# A minibinder for the PC4 C-terminal domain-containing protein

The target is the transcriptional coactivator p15 (PC4) C-terminal domain-containing protein from Bacillota.

Target sequence: MIGGGKMSDWKNIKIDGIARIEKCVGEFQIWELRKTPYGKFKVKIFERIDGSFAGFTNIRLKSIEDGSPESGVGFGISISEALEDTLNNFMEMLNQRKELSEDDFEWSHPDDF

Starting binder sequence: SRQALINQLLSLARELPHGEQRIDDEARFVARRLGLPSNVRTPAGRERVARAFEAKARELRRQ

Folding the sequences together gives this model.
Amino acid sequence: MIGGGKMSDWKNIKIDGIARIEKCVGEFQIWELRKTPYGKFKVKIFERIDGSFAGFTNIRLKSIEDGSPESGVGFGISISEALEDTLNNFMEMLNQRKELSEDDFEWSHPDDF
Amino acid sequence: SRQALINQLLSLARELPHGEQRIDDEARFVARRLGLPSNVRTPAGRERVARAFEAKARELRRQ
Repeated sequence: MIGGGKMSDWKNIKIDGIARIEKCVGEFQIWELRKTPYGKFKVKIFERIDGSFAGFTNIRLKSIEDGSPESGVGFGISISEALEDTLNNFMEMLNQRKELSEDDFEWSHPDDF
Repeated sequence: SRQALINQLLSLARELPHGEQRIDDEARFVARRLGLPSNVRTPAGRERVARAFEAKARELRRQ
């Protein structure tokens, strides 16, 4: 009778030319007052078609190795797990640096986060 | 899980040529964790990363 997960059908959408659909399911404001410029940044959490979650910070740390801006990235089977993983990974990146200045960071373009 | 990682690698390999920032962020992070090429600053670098992801996915699939 019931077609089951009708409301989760966005994961079943297949339209020629669309490479990826993700659902933004969380946006969190994070107060980190010691190492990040301006003391705050955001994390967005996206639900994937496979039901997993990924998180990304809107502030990036420039890699010592090649200068590439690197977002905090995390994964989980829930919003909370992905958020925690993202924050743990980003804090690890920050804590590996002996000194940080504003110039070591790059903010995402608002449309790229 | 192994299958989840395989799926992730193949998805990133397909999407990397587009040069999208969020894909670059994820791909670089995953590549560094796996000890694979991680240069996503140029199209050639993205291609190398994509090929490495495909090779890793094949390796994982054969186990």

Every structure and binding outcome here is a computer prediction, not a measurement.

## The face of helix 2

The first design combines R22N and R32Y, which in silico should lower affinity sharply. In the starting binder, our baseline, Arg22 lies against target Phe46, Phe56 and Phe113 and forms a salt bridge with target Glu22, while Arg32 pairs with target Glu65 and Glu70. Both positive charges go at once, and the model finds no reliable pose.

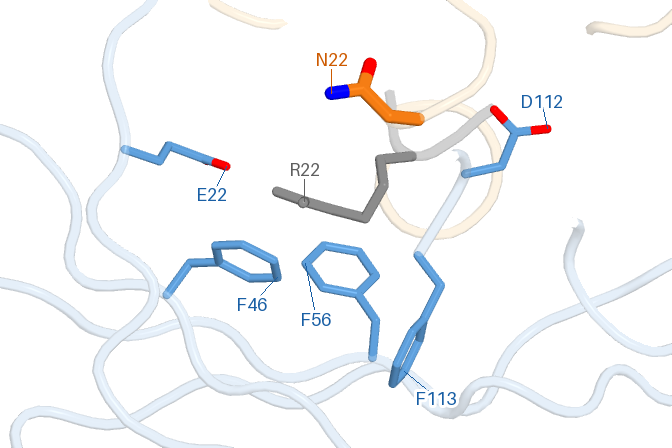
R22N, overlaid on the earlier pose near target Glu22, Phe46, Phe56 and Phe113, with the old side chain gray, the new one orange and target residues blue. Dashes in these pictures mark polar contacts in a single prediction; the text goes by what most predictions agree on, which may be fewer bonds.

Next come E26H and F29M, which the calculations indicate disfavor complex formation. Binder Glu26 bridges target Arg20 and Arg48; histidine keeps the packing on target Phe56 and Phe75 but offers only a hydrogen bond to Arg48. Met29 still touches target Val73 and Phe75, yet misses Asn89, which the phenylalanine reaches. Either loss could matter, despite a new salt bridge from binder Arg33 to target Asp85.

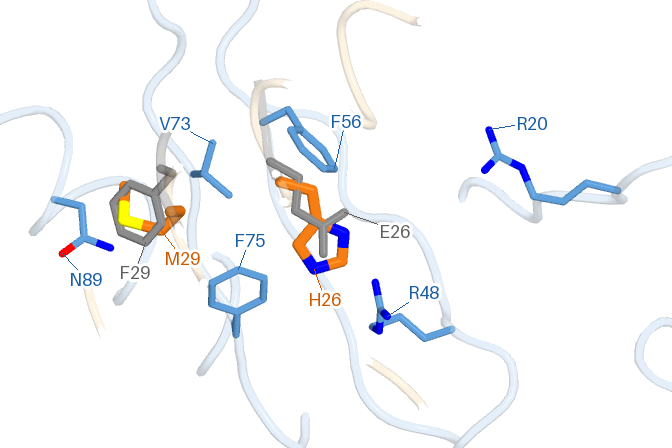
E26H and F29M with target Arg20, Arg48, Phe56, Val73, Phe75 and Asn89.

R22S with R33Y is likely a major setback for predicted binding. Serine has neither the length nor the charge of binder Arg22, and tyrosine displaces the arginine that hydrogen-bonds to target Asn89. With no dependable pose, we cannot tell which contacts survive.

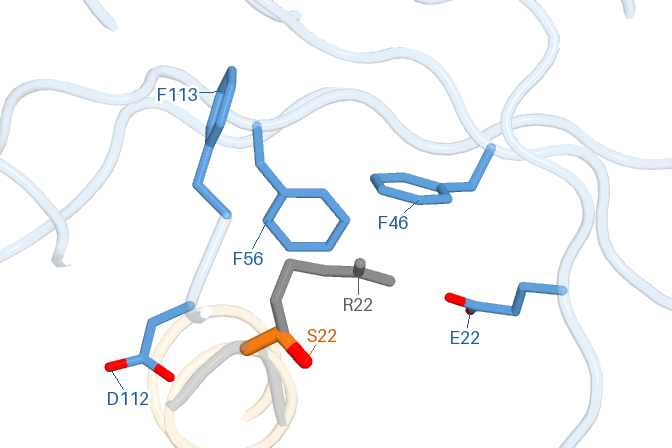
R22S, overlaid on the earlier pose near target Glu22, Phe46, Phe56 and Phe113.

For L12F and F29H, the model expects binding to fall. Binder residue 12 only grazes target Arg20 with either side chain. His29, like the methionine, keeps target Val73 and Phe75 but loses Asn89, and its smaller, more polar ring may suit this greasy patch less well. Binder Ser11 also loses its hydrogen bond to Arg20.

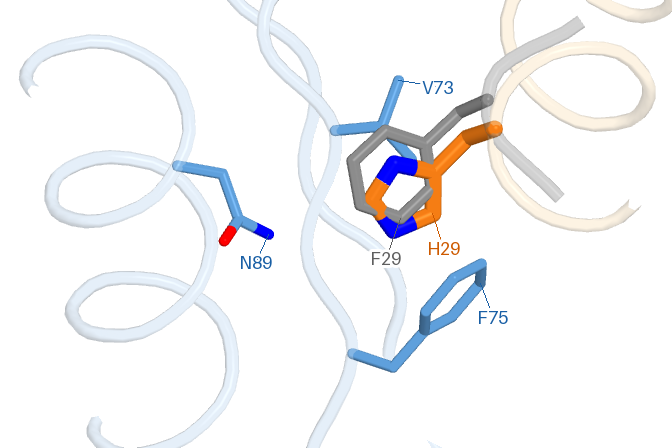
F29H with target Val73, Phe75 and Asn89.

Under Q8R and R28E, the interface is predicted to become much weaker. Binder Gln8 merely brushes target Phe75, whereas Arg28 pairs with target Asp66 and Glu70 and hydrogen-bonds to Ser63. A glutamate would face two like charges, which makes it the likelier cause, though no convincing pose emerges to check.

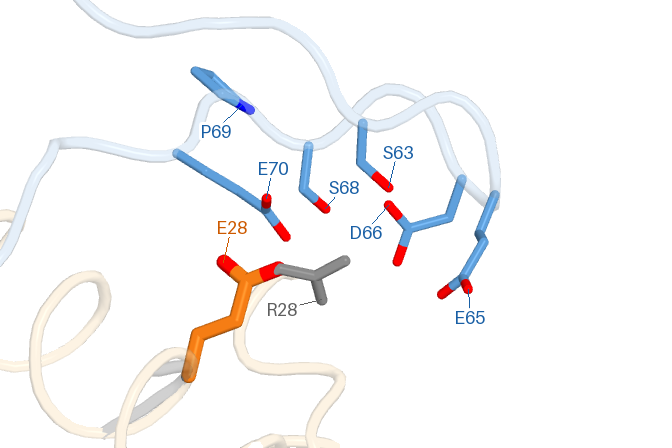
R28E, overlaid on the earlier pose near target Ser63, Asp66, Ser68 and Glu70.

In silico, E26L and F29L should lower affinity severely. Leucine might seem a natural partner for target Phe56, Val73 and Phe75, but it cannot take over the salt bridges from binder Glu26 to target Arg20 and Arg48, and it offers less surface than Phe29. The model cannot place this binder with confidence, so the starting design remains the baseline.

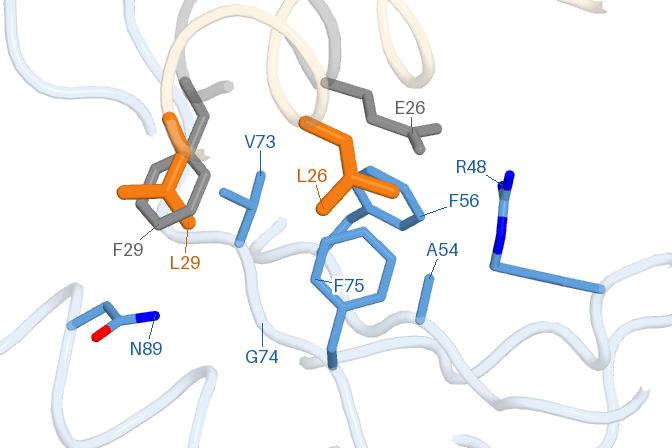
E26L and F29L with target Arg48, Phe56, Val73, Phe75 and Asn89.

## The ends of helix 2 and its neighbors

The calculations indicate that Q21R with N39D favors complex formation. Binder Gln21 rests on target Arg60 and Asp112; arginine keeps both contacts and adds a salt bridge to target Glu106, which plausibly offsets the like charge of Arg60. Binder Asn39 has no steady partner, and aspartate just skims target Ser68, to which binder Arg28 gains a hydrogen bond. Both replacements are carried forward as the new baseline.

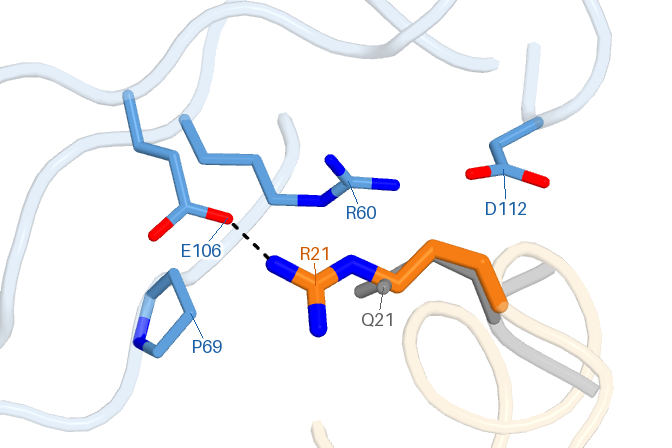
Q21R with target Arg60, Glu106 and Asp112.

E15Q with R22S is likely a large setback for modelled binding. Gln15 reduces the binder's salt bridge with target Arg20 to a hydrogen bond. Ser22 also hydrogen-bonds to Arg20, but gives up target Glu22 and all the packing on Phe46, Phe56 and Phe113. Relieving the repulsion between binder Arg22 and target Arg20 apparently does not make up for these losses.

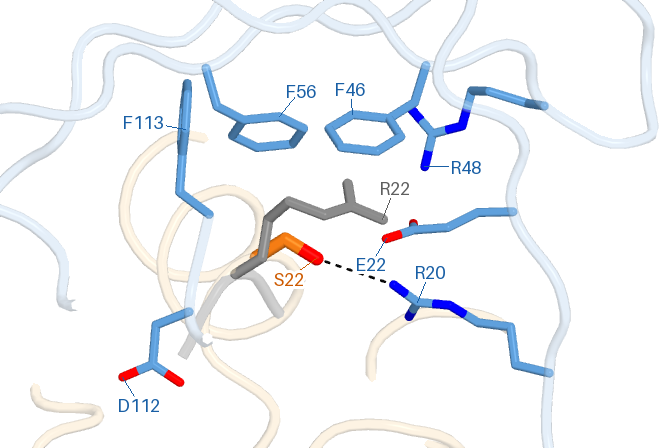
R22S with target Arg20, Glu22, Phe46, Phe56 and Phe113.

For F29R and P43A, the model expects binding to fall steeply. Binder residue 43, in helix 3, makes no lasting contact either way. Arg29 abandons target Val73, Phe75 and Asn89 for a salt bridge with Asp66, and the pose shifts, pulling binder Arg28 off Asp66 and Ser68. The hydrophobic patch probably has little use for a charge.

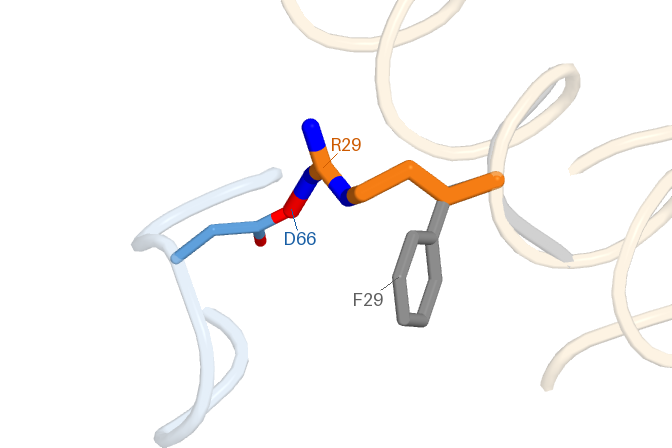
F29R near target Asp66, with the old binder overlaid on the new pose.

Under R22Q and R33E, the interface is predicted to become weaker. Binder Gln22 is long enough to retain target Phe46 and Phe56, but it loses Phe113 and holds Glu22 only by a hydrogen bond. Glu33 drops the hydrogen bond to target Asn89 and finds nothing in its place.

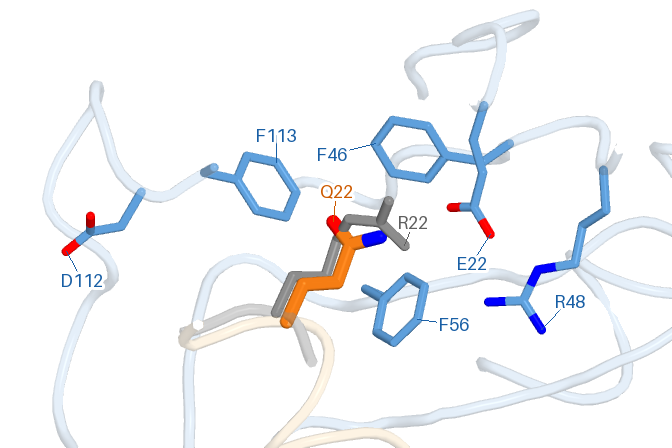
R22Q with target Glu22, Phe46, Phe56 and Phe113.

In silico, S11N and D39N should lower affinity. Binder Asn11 fails to keep the serine's hydrogen bond to target Arg20, and restoring Asn39 removes the light touch on target Ser68. The hydrogen bonds from binder Arg28 to Ser68 and from Arg33 to target Asn89 also go. The Arg28 bond comes and goes with Asp39 here, hinting at an indirect role for that residue.

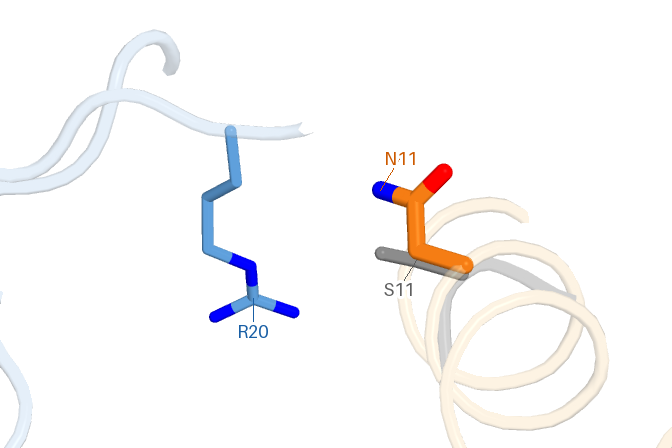
S11N with target Arg20.

## The aromatic cluster and the acidic loop

The calculations indicate that R22F with R28Q strongly disfavors complex formation. Binder Phe22 keeps the packing on target Phe46, Phe56 and Phe113 but cannot pair with Glu22. Gln28 hydrogen-bonds to target Ser68 and the backbone of Pro69, yet forfeits the salt bridges to Asp66 and Glu70. Both sites stay occupied, which suggests that the missing charges matter, though binder Glu15 also loses its bridge to target Arg20.

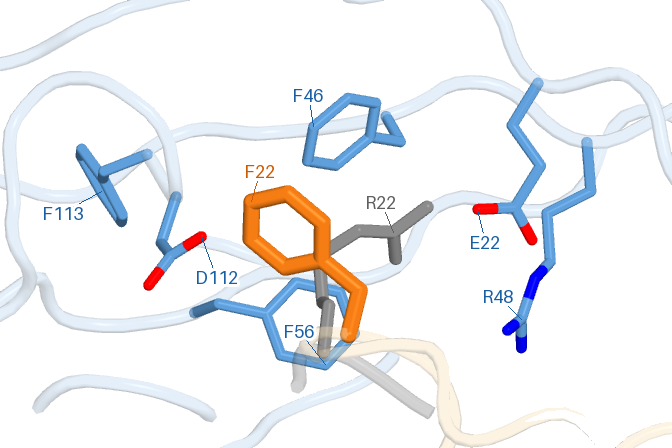
R22F with target Glu22, Phe46, Phe56 and Phe113.

E26R with R28Q is likely a severe setback for predicted binding. The binder adopts a different pose, with Arg26 paired to target Glu65 and Asp66 and Gln28 left without a regular partner. An arginine at the original site would confront target Arg20 and Arg48, so repulsion may drive the move.

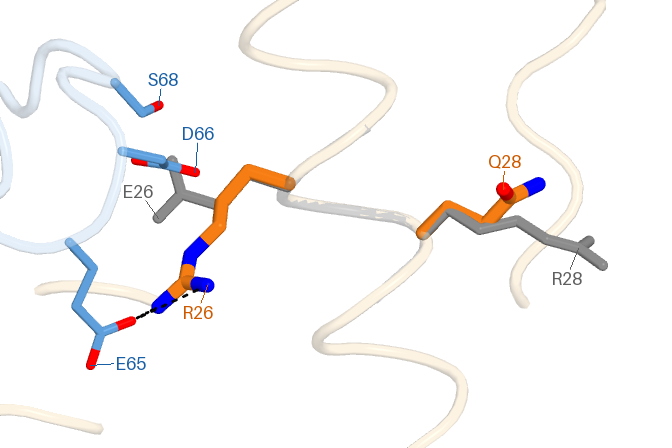
E26R and R28Q near target Glu65, Asp66 and Ser68, with the old binder overlaid on the new pose.

For D25Q and F29L, the model expects binding to fall a long way. Binder Gln25 trades the aspartate's salt bridge with target Arg60, and its contact with Phe56, for hydrogen bonds to the backbone of Pro69 and Ser71. Leu29 touches target Val73 and Phe75 but falls short of Asn89. New salt bridges from binder Arg33 and Arg41 to target Asp85 and Asp66, respectively, do not rescue the design.

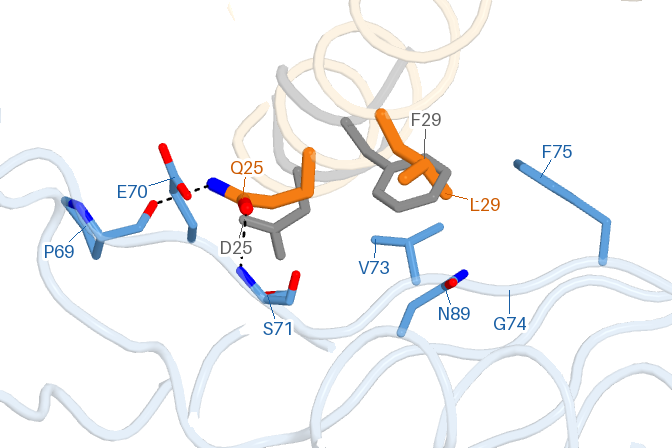
D25Q and F29L with target Pro69, Ser71, Val73, Phe75 and Asn89.

Under R22K and I23M, the interface is predicted to become weaker. Binder Lys22 preserves the bridge to target Glu22 and the phenylalanine packing, so its contacts do not explain the drop, although arginine's flat guanidinium may fit the rings better. Met23 presses more closely on target Arg20 than isoleucine does, and binder Glu15 loses its salt bridge there, another possible cause.

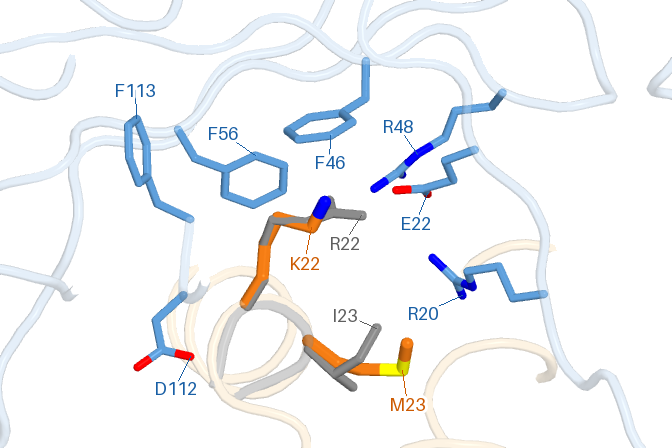
R22K and I23M with target Arg20, Glu22, Phe46, Phe56 and Phe113.

In silico, I23Q and R32Y should lower affinity greatly. Binder Tyr32 manages only a hydrogen bond to target Glu65, where arginine bridges both Glu65 and Glu70; a neutral ring seems a poor match for this acidic pair. Meanwhile, Gln23 settles against target Arg20, and binder Ser11 loses its hydrogen bond to that residue.

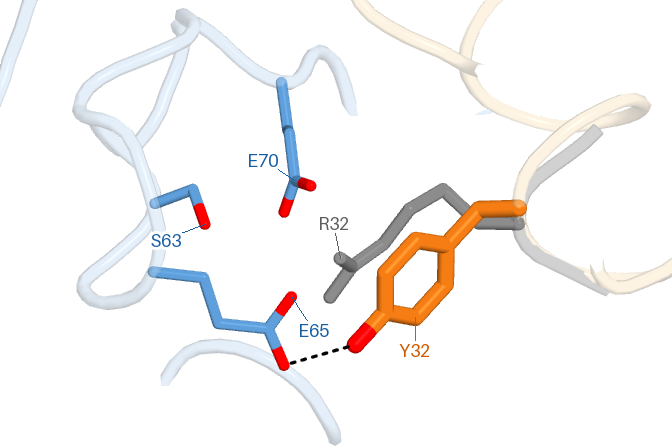
R32Y with target Ser63, Glu65 and Glu70.

The calculations indicate that R21F with R28E heavily disfavors complex formation. Phenylalanine cannot form binder Arg21's salt bridge with target Glu106, and Glu28 again brings an acid toward target Asp66 and Glu70. As with the earlier R28E design, no trustworthy pose appears, which points to the charge reversal they share.

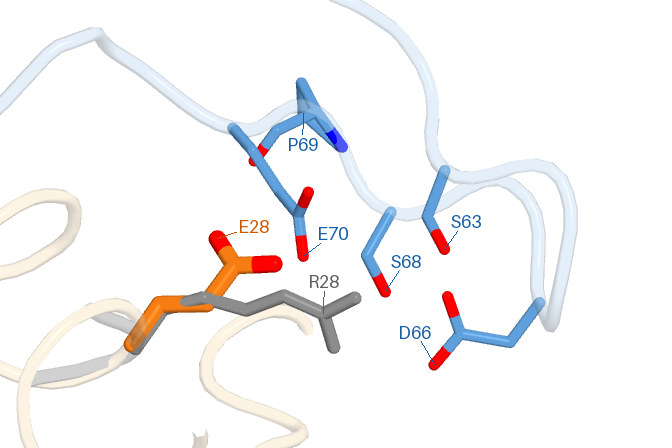
R28E, overlaid on the earlier pose near target Asp66, Ser68 and Glu70.

## The rim of the interface and helix 3

E20A with R32K is likely an improvement in predicted binding. Binder Lys32 keeps the salt bridges to target Glu65 and Glu70, and Arg41 gains packing on target Asp66. Binder residue 20 has no steady contact before or after, though in the starting design its glutamate sits near target Asp112, so alanine may remove some repulsion. The contacts do not clearly account for the gain, and both replacements join the baseline.

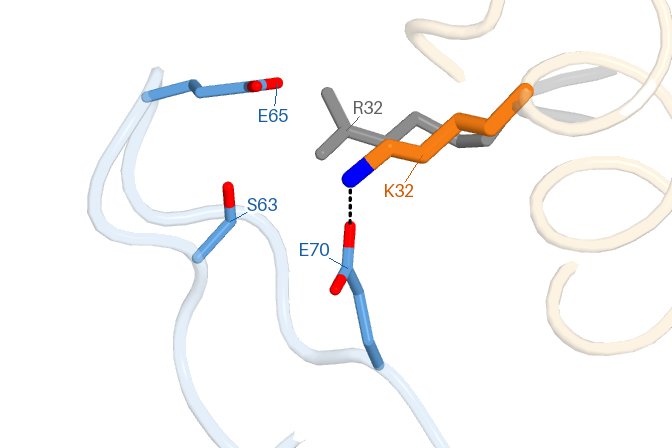
R32K with target Ser63, Glu65 and Glu70.

For R51E and R61Q, the model expects binding to hold about level. Both positions lie on the binder's helix 3 and make no sustained contact with the target before or after, which probably explains why even a charge reversal is tolerated. Neither replacement is kept.

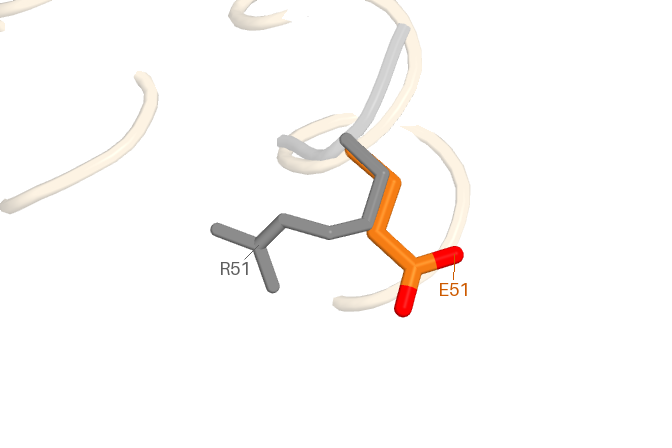
R51E, with no target residue close enough to be drawn.

## What the target asks of a binder

The best design carries E20A, Q21R, R32K and N39D. Its modelled interface is confident, and it is predicted to bind far better than the starting design.

Final binder sequence: SRQALINQLLSLARELPHGARRIDDEARFVAKRLGLPSDVRTPAGRERVARAFEAKARELRRQ

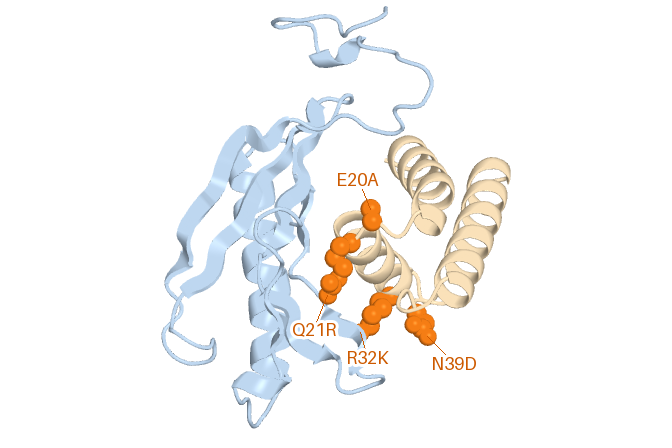
The whole final complex, with the target pale blue, the binder pale orange and the side chains that differ from the start as orange spheres.

Since the replacements come in pairs, the preference at any one position is an inference. The predictions favor a binder whose helix 2 matches the target's charges while covering its aromatic rings. Arginine suits position 22, lying on target Phe46, Phe56 and Phe113 and reaching Glu22. Acids suit positions 25 and 26, the first facing target Arg60 and the second Arg20 and Arg48. Phenylalanine at 29 spans target Val73, Phe75 and Asn89 as no tested substitute does.

The target's acidic stretch, with Glu65, Asp66 and Glu70, calls for positive charge: arginine at binder position 28, and lysine or arginine at 32. Around the edges, the predictions favor binder Arg21 toward target Glu106, Ser11 and Glu15 on target Arg20, Arg33 on target Asn89, and Arg41 on target Asp66 and Ser68, with Ala20 and Asp39 as possible indirect helpers.

They argue against neutralizing or reversing the central charges, shortening residue 22, or exchanging Phe29 for a smaller or charged side chain. Binder positions 51 and 61 appear to leave room for change.